# Interface Chemistry of a Nanobody Designed Against NifU

The target, a bacterial protein of the NifU nitrogen fixation family, has the sequence: MIDDLRELYQEVILDHGKNPRNFRHPDDANREAKGENPMCGDRFMVYLTLKDGVVDDVAFQGRGCAISTASASMMTELVHGKTAEEAETLFHAFHELCTQDEPDIPEGVDDETMEKLMVMSGVRQFPVRVKCATLAWHAMNAALHGEATASSDQY

The starting nanobody has the sequence: QVQLQESGGGLVQAGGSLRLSCAASGNTSRTFVMGWYRQAPGKEREFVASIMRSGYAAYADSVKGRFTISRDNAKNTVYLQMNSLKPEDTAVYYCAVYSLRRYYYYDLEQYWGQGTQVTVSS

This is the structural model for those sequences.
């Protein structure tokens, strides 16, 4: 990782950690799932409003470290307006970036989305941070599939 | 390939200001991060500032509060506004960009300009 990328990523993480976007409990969500990380005690609820297979609204609440909160915040911005299939594709792309030296990223991820996904990619060096960074995404994916819980203890 | 052209260097008195520009051309569709480095005689090249397409910026401690980086995404151009210049800022300033290499598993490739001289006199 180039040193200036590290500092840029820290600025993004600080902003989203301190000023999380879509940090709310929506009145009309039709999907929700809880993500828990037993190792650090992070707990998030992710709320989705799916309309005709599209994520019309996405929000989250809960408690977590700066890494997990920033990742949840960025996730809500990235998946808003996506189809359920596109949102799941973004989850897998992000997971690849966080866990693989040579990530397999599908075609069709736009440049602005890719830039944001890469912000968190430095967590790959620290397995505990990978669990923090992916927790809200696991919960989002569980919510897409109608599952009530997700846990990052698999990692 | 990405080509970089810097401009705006020159001679200025201490306390003065300069604005550097760097235009990227060629295959710029994946130019995520643009930035500035500098190299004084007998020293290693050092980071000055960088900026994402989204506008998030980072600065070396030695220039915080004096230098401002900005970019125009439509023109693929990065700027460095340098205020309150000191003799210690004298260096060749290099534009750098980081582009995603699609054929190399979304790894970043770094491109450099030729450099522009900034000289700050006492």
């Amino acid at each position: 990782m180039i040193d200036d990328l590290r500092e840029l990523y820290q600025e993004v993480i600080l902003d989203h950690g301190k000023n999380p976007r879509n940090f709310r409990h929506p009145d009309d969500a039709n999907r929700e799932a809880k993500g828990e990380n037993p190792m650090c005690g992070d707990r998030f609820m992710v709320y989705l409003t799916l309309k005709d297979g599209v994520v019309d609204d996405v929000a989250f609440q809960g408690r977590g470290c700066a890494i997990s909160t920033a990742s949840a915040s960025m996730m809500t911005e990235l998946v808003h307006g996506k189809t359920a299939e596109e949102a799941e594709t973004l989850f897998h792309a992000f997971h690849e970036l966080c866990t693989q030296d040579e990530p397999d990223i599908p075609e069709g991820v736009d440049d602005e989305t890719m830039e944001k996904l890469m912000v968190m990619s430095g967590v790959r060096q620290f397995p505990v941070r990978v669990k923090c960074a992916t927790l809200a995404w696991h919960a989002m994916n569980a919510a897409l599939h109608g599952e009530a819980t997700a846990s990052s203890d698999q990692y | 390939q990405v080509q970089l052209q810097e401009s705006g260097g020159g001679l200025v008195q201490a306390g003065g200001s300069l604005r550097l520009s760097c235009a990227a051309s060629g295959n710029t569709s994946r130019t995520f991060v643009m930035g500035w480095y500098r190299q004084a005689p007998g020293k290693e090249r050092e980071f000055v500032a960088s900026i994402m397409r989204s506008g998030y910026a980072a600065y070396a401690d030695s220039v915080k509060g004096r230098f401002t980086i900005s970019r125009d995404n439509a023109k693929n151009t990065v700027y460095l506004q340098m205020n309150s210049l000191k003799p210690e800022d004298t260096a060749v300033y290099y534009c750098a960009v980081y582009s995603l290499r699609r054929y190399y598993y979304y790894d970043l490739e770094q491109y450099w300009g030729q450099g522009t001289q900034v000289t700050v006199s006492s």

Residues are numbered sequentially along each chain, without an antibody scheme. All structures and binding outcomes are computational estimates, and none has been measured.

The site is largely helical. The target's N-terminal stretch presents nonpolar Leu5, Leu8 and Val12 among acidic residues such as Asp4 and Asp15. A second region offers Met114 and Met118 beside Asp111, Glu115 and the loop containing Pro103. Initially, the binder's Val33, Ser50, Met52 and Ala58 gather around target Leu8, while its Phe32 lies against the two methionines.

## CDR3 and the surface around target Met118

The first variant changes binder tyrosine 105 to valine and leucine 108 to methionine, and it ranks level with the start. Val105 reaches target Met118, whereas the tyrosine has no stable partner, but residue 108 leaves Met118 for target Leu5. Binder Tyr98 also loses its hydrogen bond to target Asp4, so gains and losses may cancel. Neither replacement is kept.

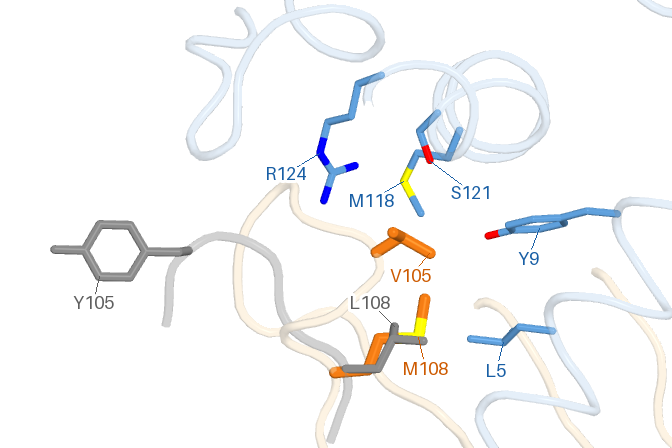
Tyrosine 105 to valine and leucine 108 to methionine, with the old binder overlaid on the new pose, old side chains gray, new ones orange, and target residues including Leu5 and Met118 blue. Throughout, dashed lines are the polar contacts of just the one model drawn; a bond that most other predictions lack is treated as absent in the text.

Changing binder tyrosine 106 to methionine leaves predicted affinity about where it was. The tyrosine only grazes target Met118, and the methionine is equally marginal beside target Asp101 and Arg124. The starting design stays.

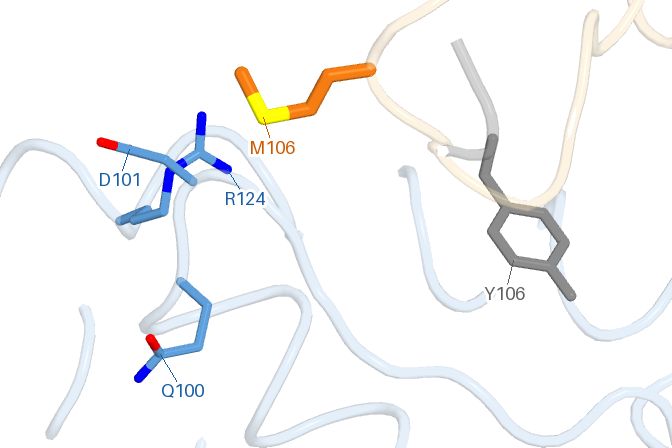
Tyrosine 106 to methionine near target Gln100, Asp101 and Arg124, with the old binder overlaid on the new pose.

The next variant pairs binder tyrosine 106 to phenylalanine with leucine 108 to arginine, and comes out even in the prediction. Phe106 finds no lasting contact, and Arg108 lies against target Ile2 where the leucine meets Met118. The exchange brings no evident advantage and is dropped.

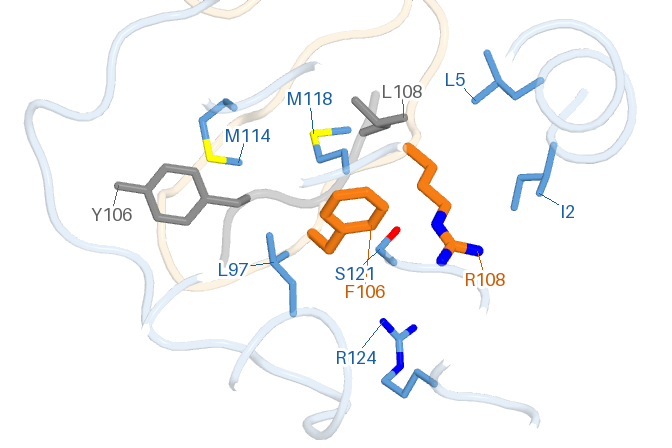
Tyrosine 106 to phenylalanine and leucine 108 to arginine, with target Ile2, Leu97 and Met118.

With binder tyrosine 105 changed to tryptophan, the ranking is essentially unchanged. The larger ring merely brushes target Met114 and Met118, suggesting that extra bulk alone does not seat this loop. The start remains the best design so far.

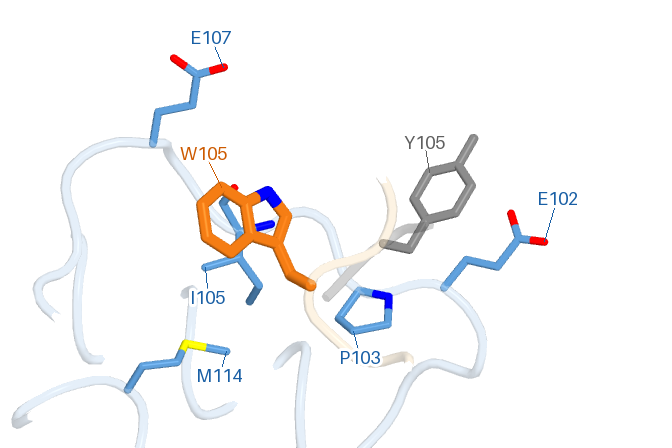
Tyrosine 105 to tryptophan, with target Pro103, Ile105 and Met114.

A variant combining binder methionine 52 to leucine with tyrosine 105 to proline ranks higher and becomes the best design so far. Leu52 retains the methionine's contacts with target Leu8 and Glu115, though not Val12. Pro105 nestles against target Pro103, Met114 and Met118. Nearby, binder Leu100 reaches target Met114 and binder Tyr106 hydrogen-bonds to the backbone of target Leu97, while the binder's Leu108 leaves Met118. Proline restricts the backbone and may hold CDR3 against this nonpolar patch, but neither replacement can be credited separately.

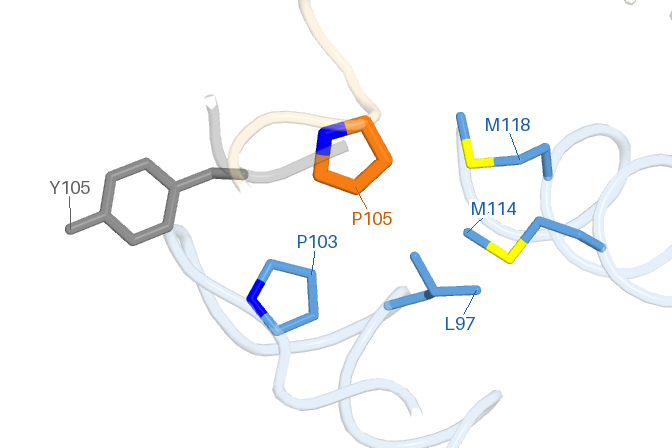
Tyrosine 105 to proline among target Leu97, Pro103, Met114 and Met118, with the old binder overlaid on the new pose.

## CDR1 and CDR2 against the target helices

On this Leu52 and Pro105 background, binder valine 33 to proline makes no appreciable difference to the ranking and is not adopted. Valine touches target Leu5 and Leu8, but proline only Leu5. New hydrogen bonds from binder Arg30 to target Val109 and Asp111 may offset the loss.

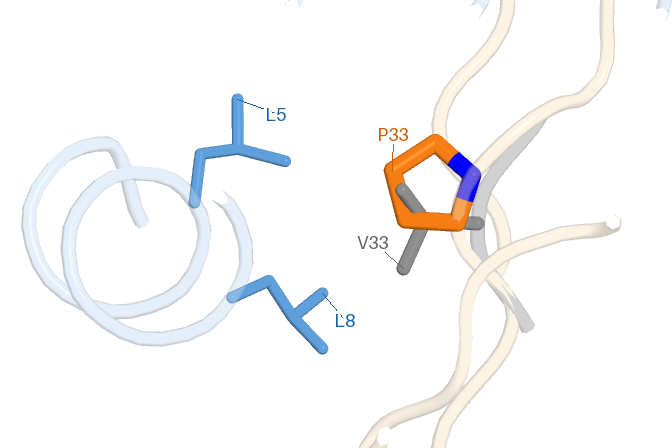
Valine 33 to proline beside target Leu5 and Leu8.

When binder tyrosine 56 is changed to valine, predicted affinity falls sharply. The tyrosine lies along target Glu11, Val12 and Asp15 and hydrogen-bonds to Asp15, whereas valine reaches only Val12. This partly acidic surface appears to suit a long aromatic side chain with a polar tip, and Tyr56 stays.

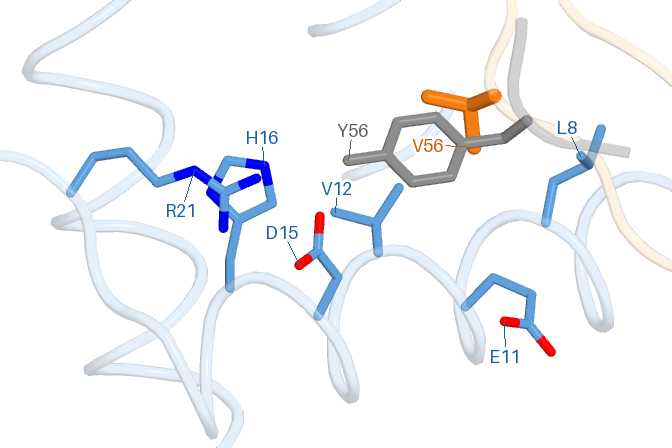
Tyrosine 56 to valine, with target Glu11, Val12 and Asp15.

Binder serine 54 to histidine comes out far behind in the prediction. Serine makes only glancing contact with target Glu115, and the histidine variant cannot be placed reliably on the target. The ring may be too large here, although no contacts are available to confirm this.

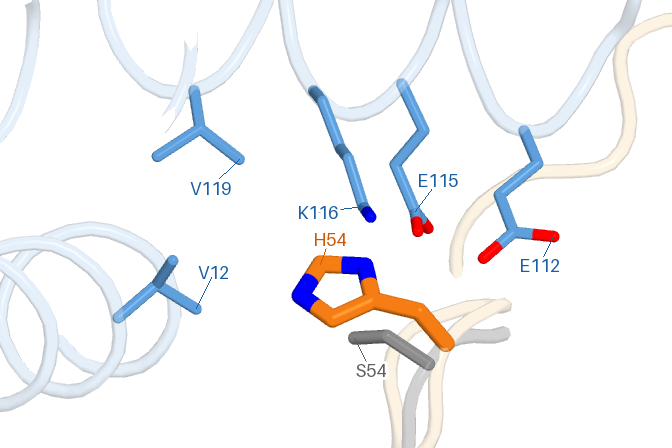
Serine 54 to histidine, with target Glu112, Glu115 and Lys116.

The variant taking binder serine 50 to tyrosine also ranks much lower. Serine sits just within reach of target Leu8, and with tyrosine no dependable binding arrangement emerges. Crowding against the N-terminal helix is a plausible cause.

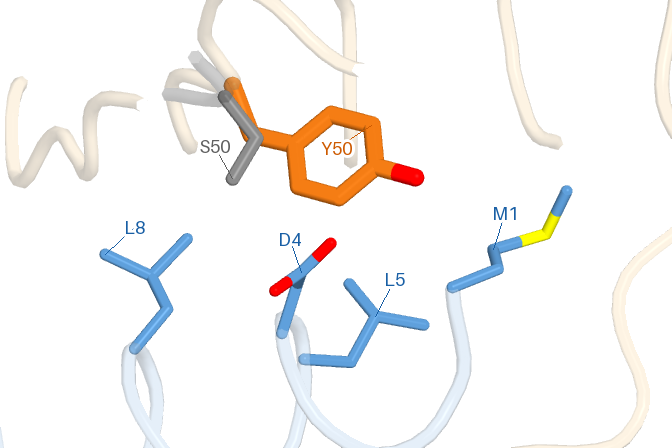
Serine 50 to tyrosine, with target Asp4, Leu5 and Leu8.

Changing binder leucine 52 to glycine causes a steep fall in predicted affinity. Leucine spans target Leu8 and Glu115, linking the two regions of the site, while the glycine variant's placement is uncertain. Since methionine spans the same residues, the position probably needs a substantial nonpolar side chain.

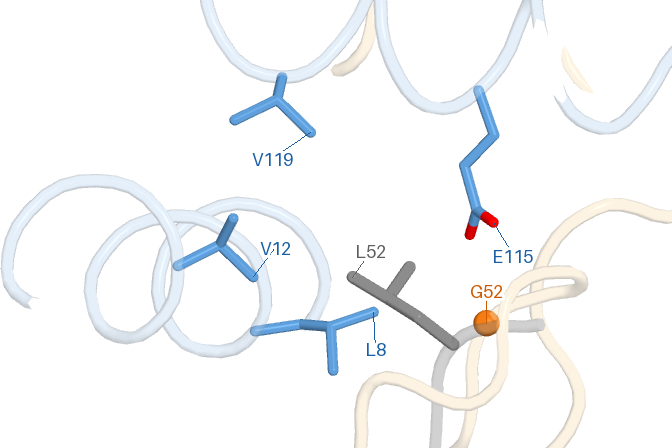
Leucine 52 to glycine, with target Leu8, Val12 and Glu115.

Binder phenylalanine 32 to lysine ranks far below the best design so far. In that design the ring rests on target Tyr9 and Glu115; with lysine, the complex has no trustworthy model. A positive charge might seem suited to the acidic surroundings, but it apparently cannot substitute for aromatic packing.

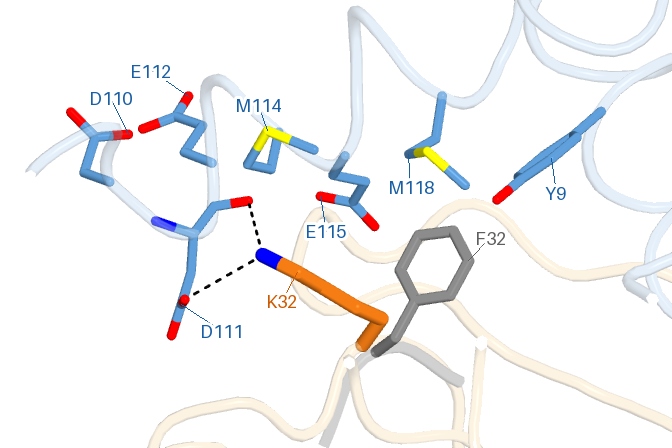
Phenylalanine 32 to lysine, with target Tyr9, Asp111 and Glu115.

With binder serine 50 changed to isoleucine, the design comes out behind. Isoleucine presses against target Asp4 and Leu8, making more contact than serine, but the binder shifts. Its Tyr37 loses a hydrogen bond to target Asp4, and its Phe32 and Val33 part from target Glu115 and Leu8, respectively. Together with the tyrosine result, this suggests that position 50 has little spare room. None of these CDR1 and CDR2 variants is carried forward.

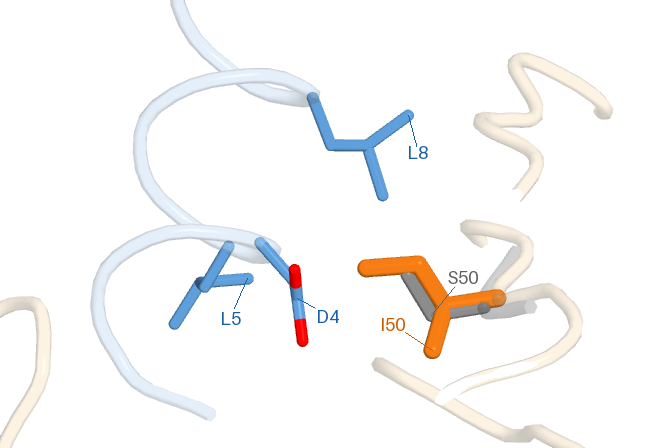
Serine 50 to isoleucine beside target Asp4, Leu5 and Leu8.

## The target's Pro103 loop and N-terminus

Binder tyrosine 106 to phenylalanine, now made alone on the Leu52 and Pro105 background, raises predicted affinity and is kept. The hydrogen bonds to the backbone of target Leu97 and Gln100 disappear, yet the ring still sits against target Leu97, Pro103, Met118 and Arg124. Binder Arg30 also gains contact with target Asp111. Those bonds may not have repaid the cost of removing the hydroxyl from water. The earlier, neutral variant with Phe106 carries Arg108 and leaves the ring without a stable partner, so the benefit seems to depend on how the loop is seated.

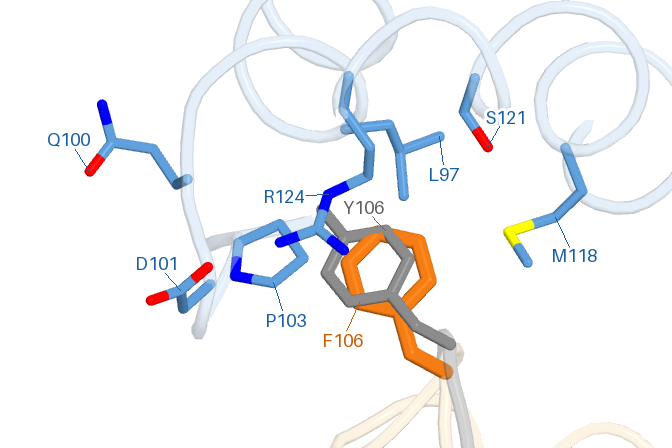
Tyrosine 106 to phenylalanine among target Leu97, Pro103, Met118 and Arg124.

Repeated with Phe106 in place, binder valine 33 to proline ranks lower and is discarded. Contact with target Leu8 is again lost, and binder Arg30 again gains hydrogen bonds. This time, however, binder Arg53 loses its salt bridge to target Glu115 and binder Phe32 leaves target Tyr9, which may explain the different outcome.

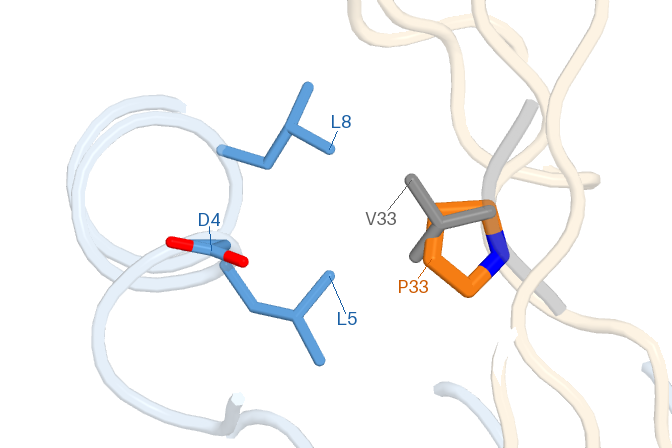
Valine 33 to proline, with target Asp4, Leu5 and Leu8.

Changing binder leucine 108 to tyrosine puts the design behind in the prediction, so leucine remains. The leucine only skims target Leu5, whereas tyrosine settles against target Met1. Meanwhile the binder's Phe32 and Arg53 lose contact with target Tyr9 and Glu112, respectively. A gain at the edge seems to come at the expense of more useful packing.

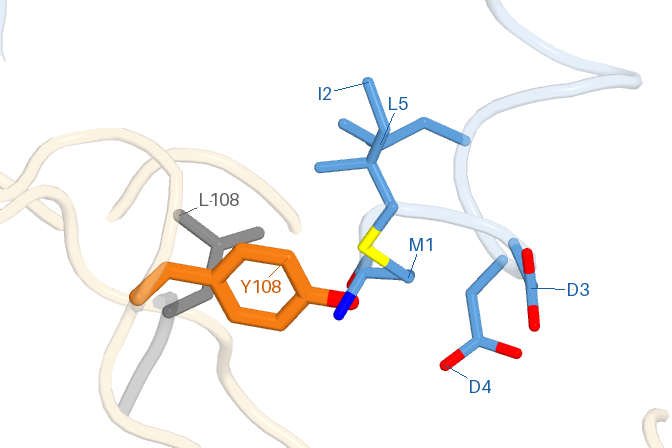
Leucine 108 to tyrosine, with target Met1, Ile2 and Leu5.

Binder tyrosine 103 to methionine comes out ahead and is retained. Neither side chain holds a persistent contact with the target, so direct contacts do not explain the result. The effect may be indirect: binder Phe106 adds contacts with target Asp101 and Ser121, and target Leu5 now meets binder Phe32 instead of Val33.

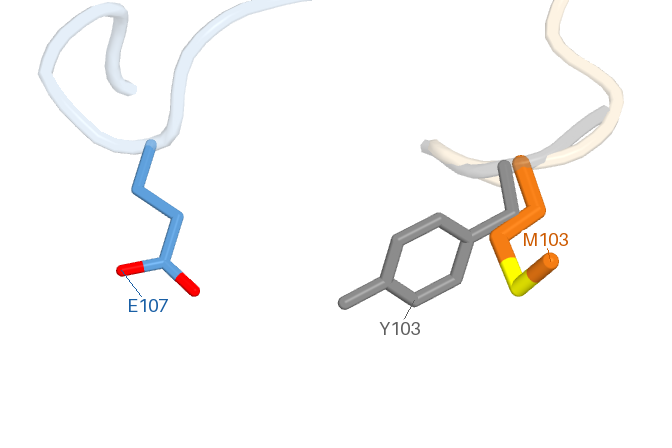
Tyrosine 103 to methionine, with target Glu107.

## The interface as a whole

The best design overall carries Leu52, Met103, Pro105 and Phe106. It ranks far above the start, and its interface is predicted with confidence.

Its sequence is: QVQLQESGGGLVQAGGSLRLSCAASGNTSRTFVMGWYRQAPGKEREFVASILRSGYAAYADSVKGRFTISRDNAKNTVYLQMNSLKPEDTAVYYCAVYSLRRMYPFDLEQYWGQGTQVTVSS

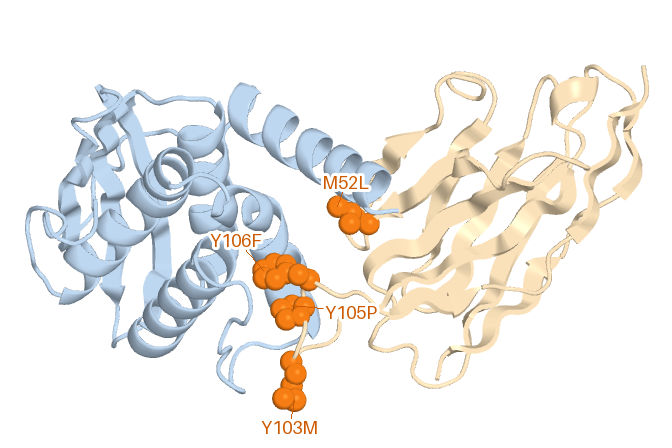
The whole final complex, with the target pale blue, the binder pale orange and side chains that differ from the start as orange spheres.

Along the target's N-terminal helix, the predictions favor moderate nonpolar side chains around Leu8, supplied by binder Val33, Leu52 and Ala58. They also favor the binder's aromatic Phe32 against target Leu5, Tyr9 and Glu115, and its Tyr56, which both packs and hydrogen-bonds at target Asp15. Other acidic residues find polar partners in the model: binder Tyr37 hydrogen-bonds to target Asp4, and binder Arg53 and Arg102 form salt bridges with target Glu115 and Asp111. No variant tests these three binder positions.

At the target patch formed by Leu97, Pro103, Met114 and Met118, the favored binder presents a closely fitted, nonpolar CDR3. This includes Leu100, Pro105 (introduced together with Leu52) and, once the loop is seated, phenylalanine at 106. Methionine is preferred to tyrosine at binder position 103, for reasons that remain unclear.

The predictions disfavor bulky replacements for binder Ser50 and Ser54, glycine at 52, lysine at 32 and valine at 56. Proline at 33 is neutral at best, and tyrosine at 108 ranks lower despite its new contact. An added contact appears worthwhile only when the rest of the interface can accommodate it.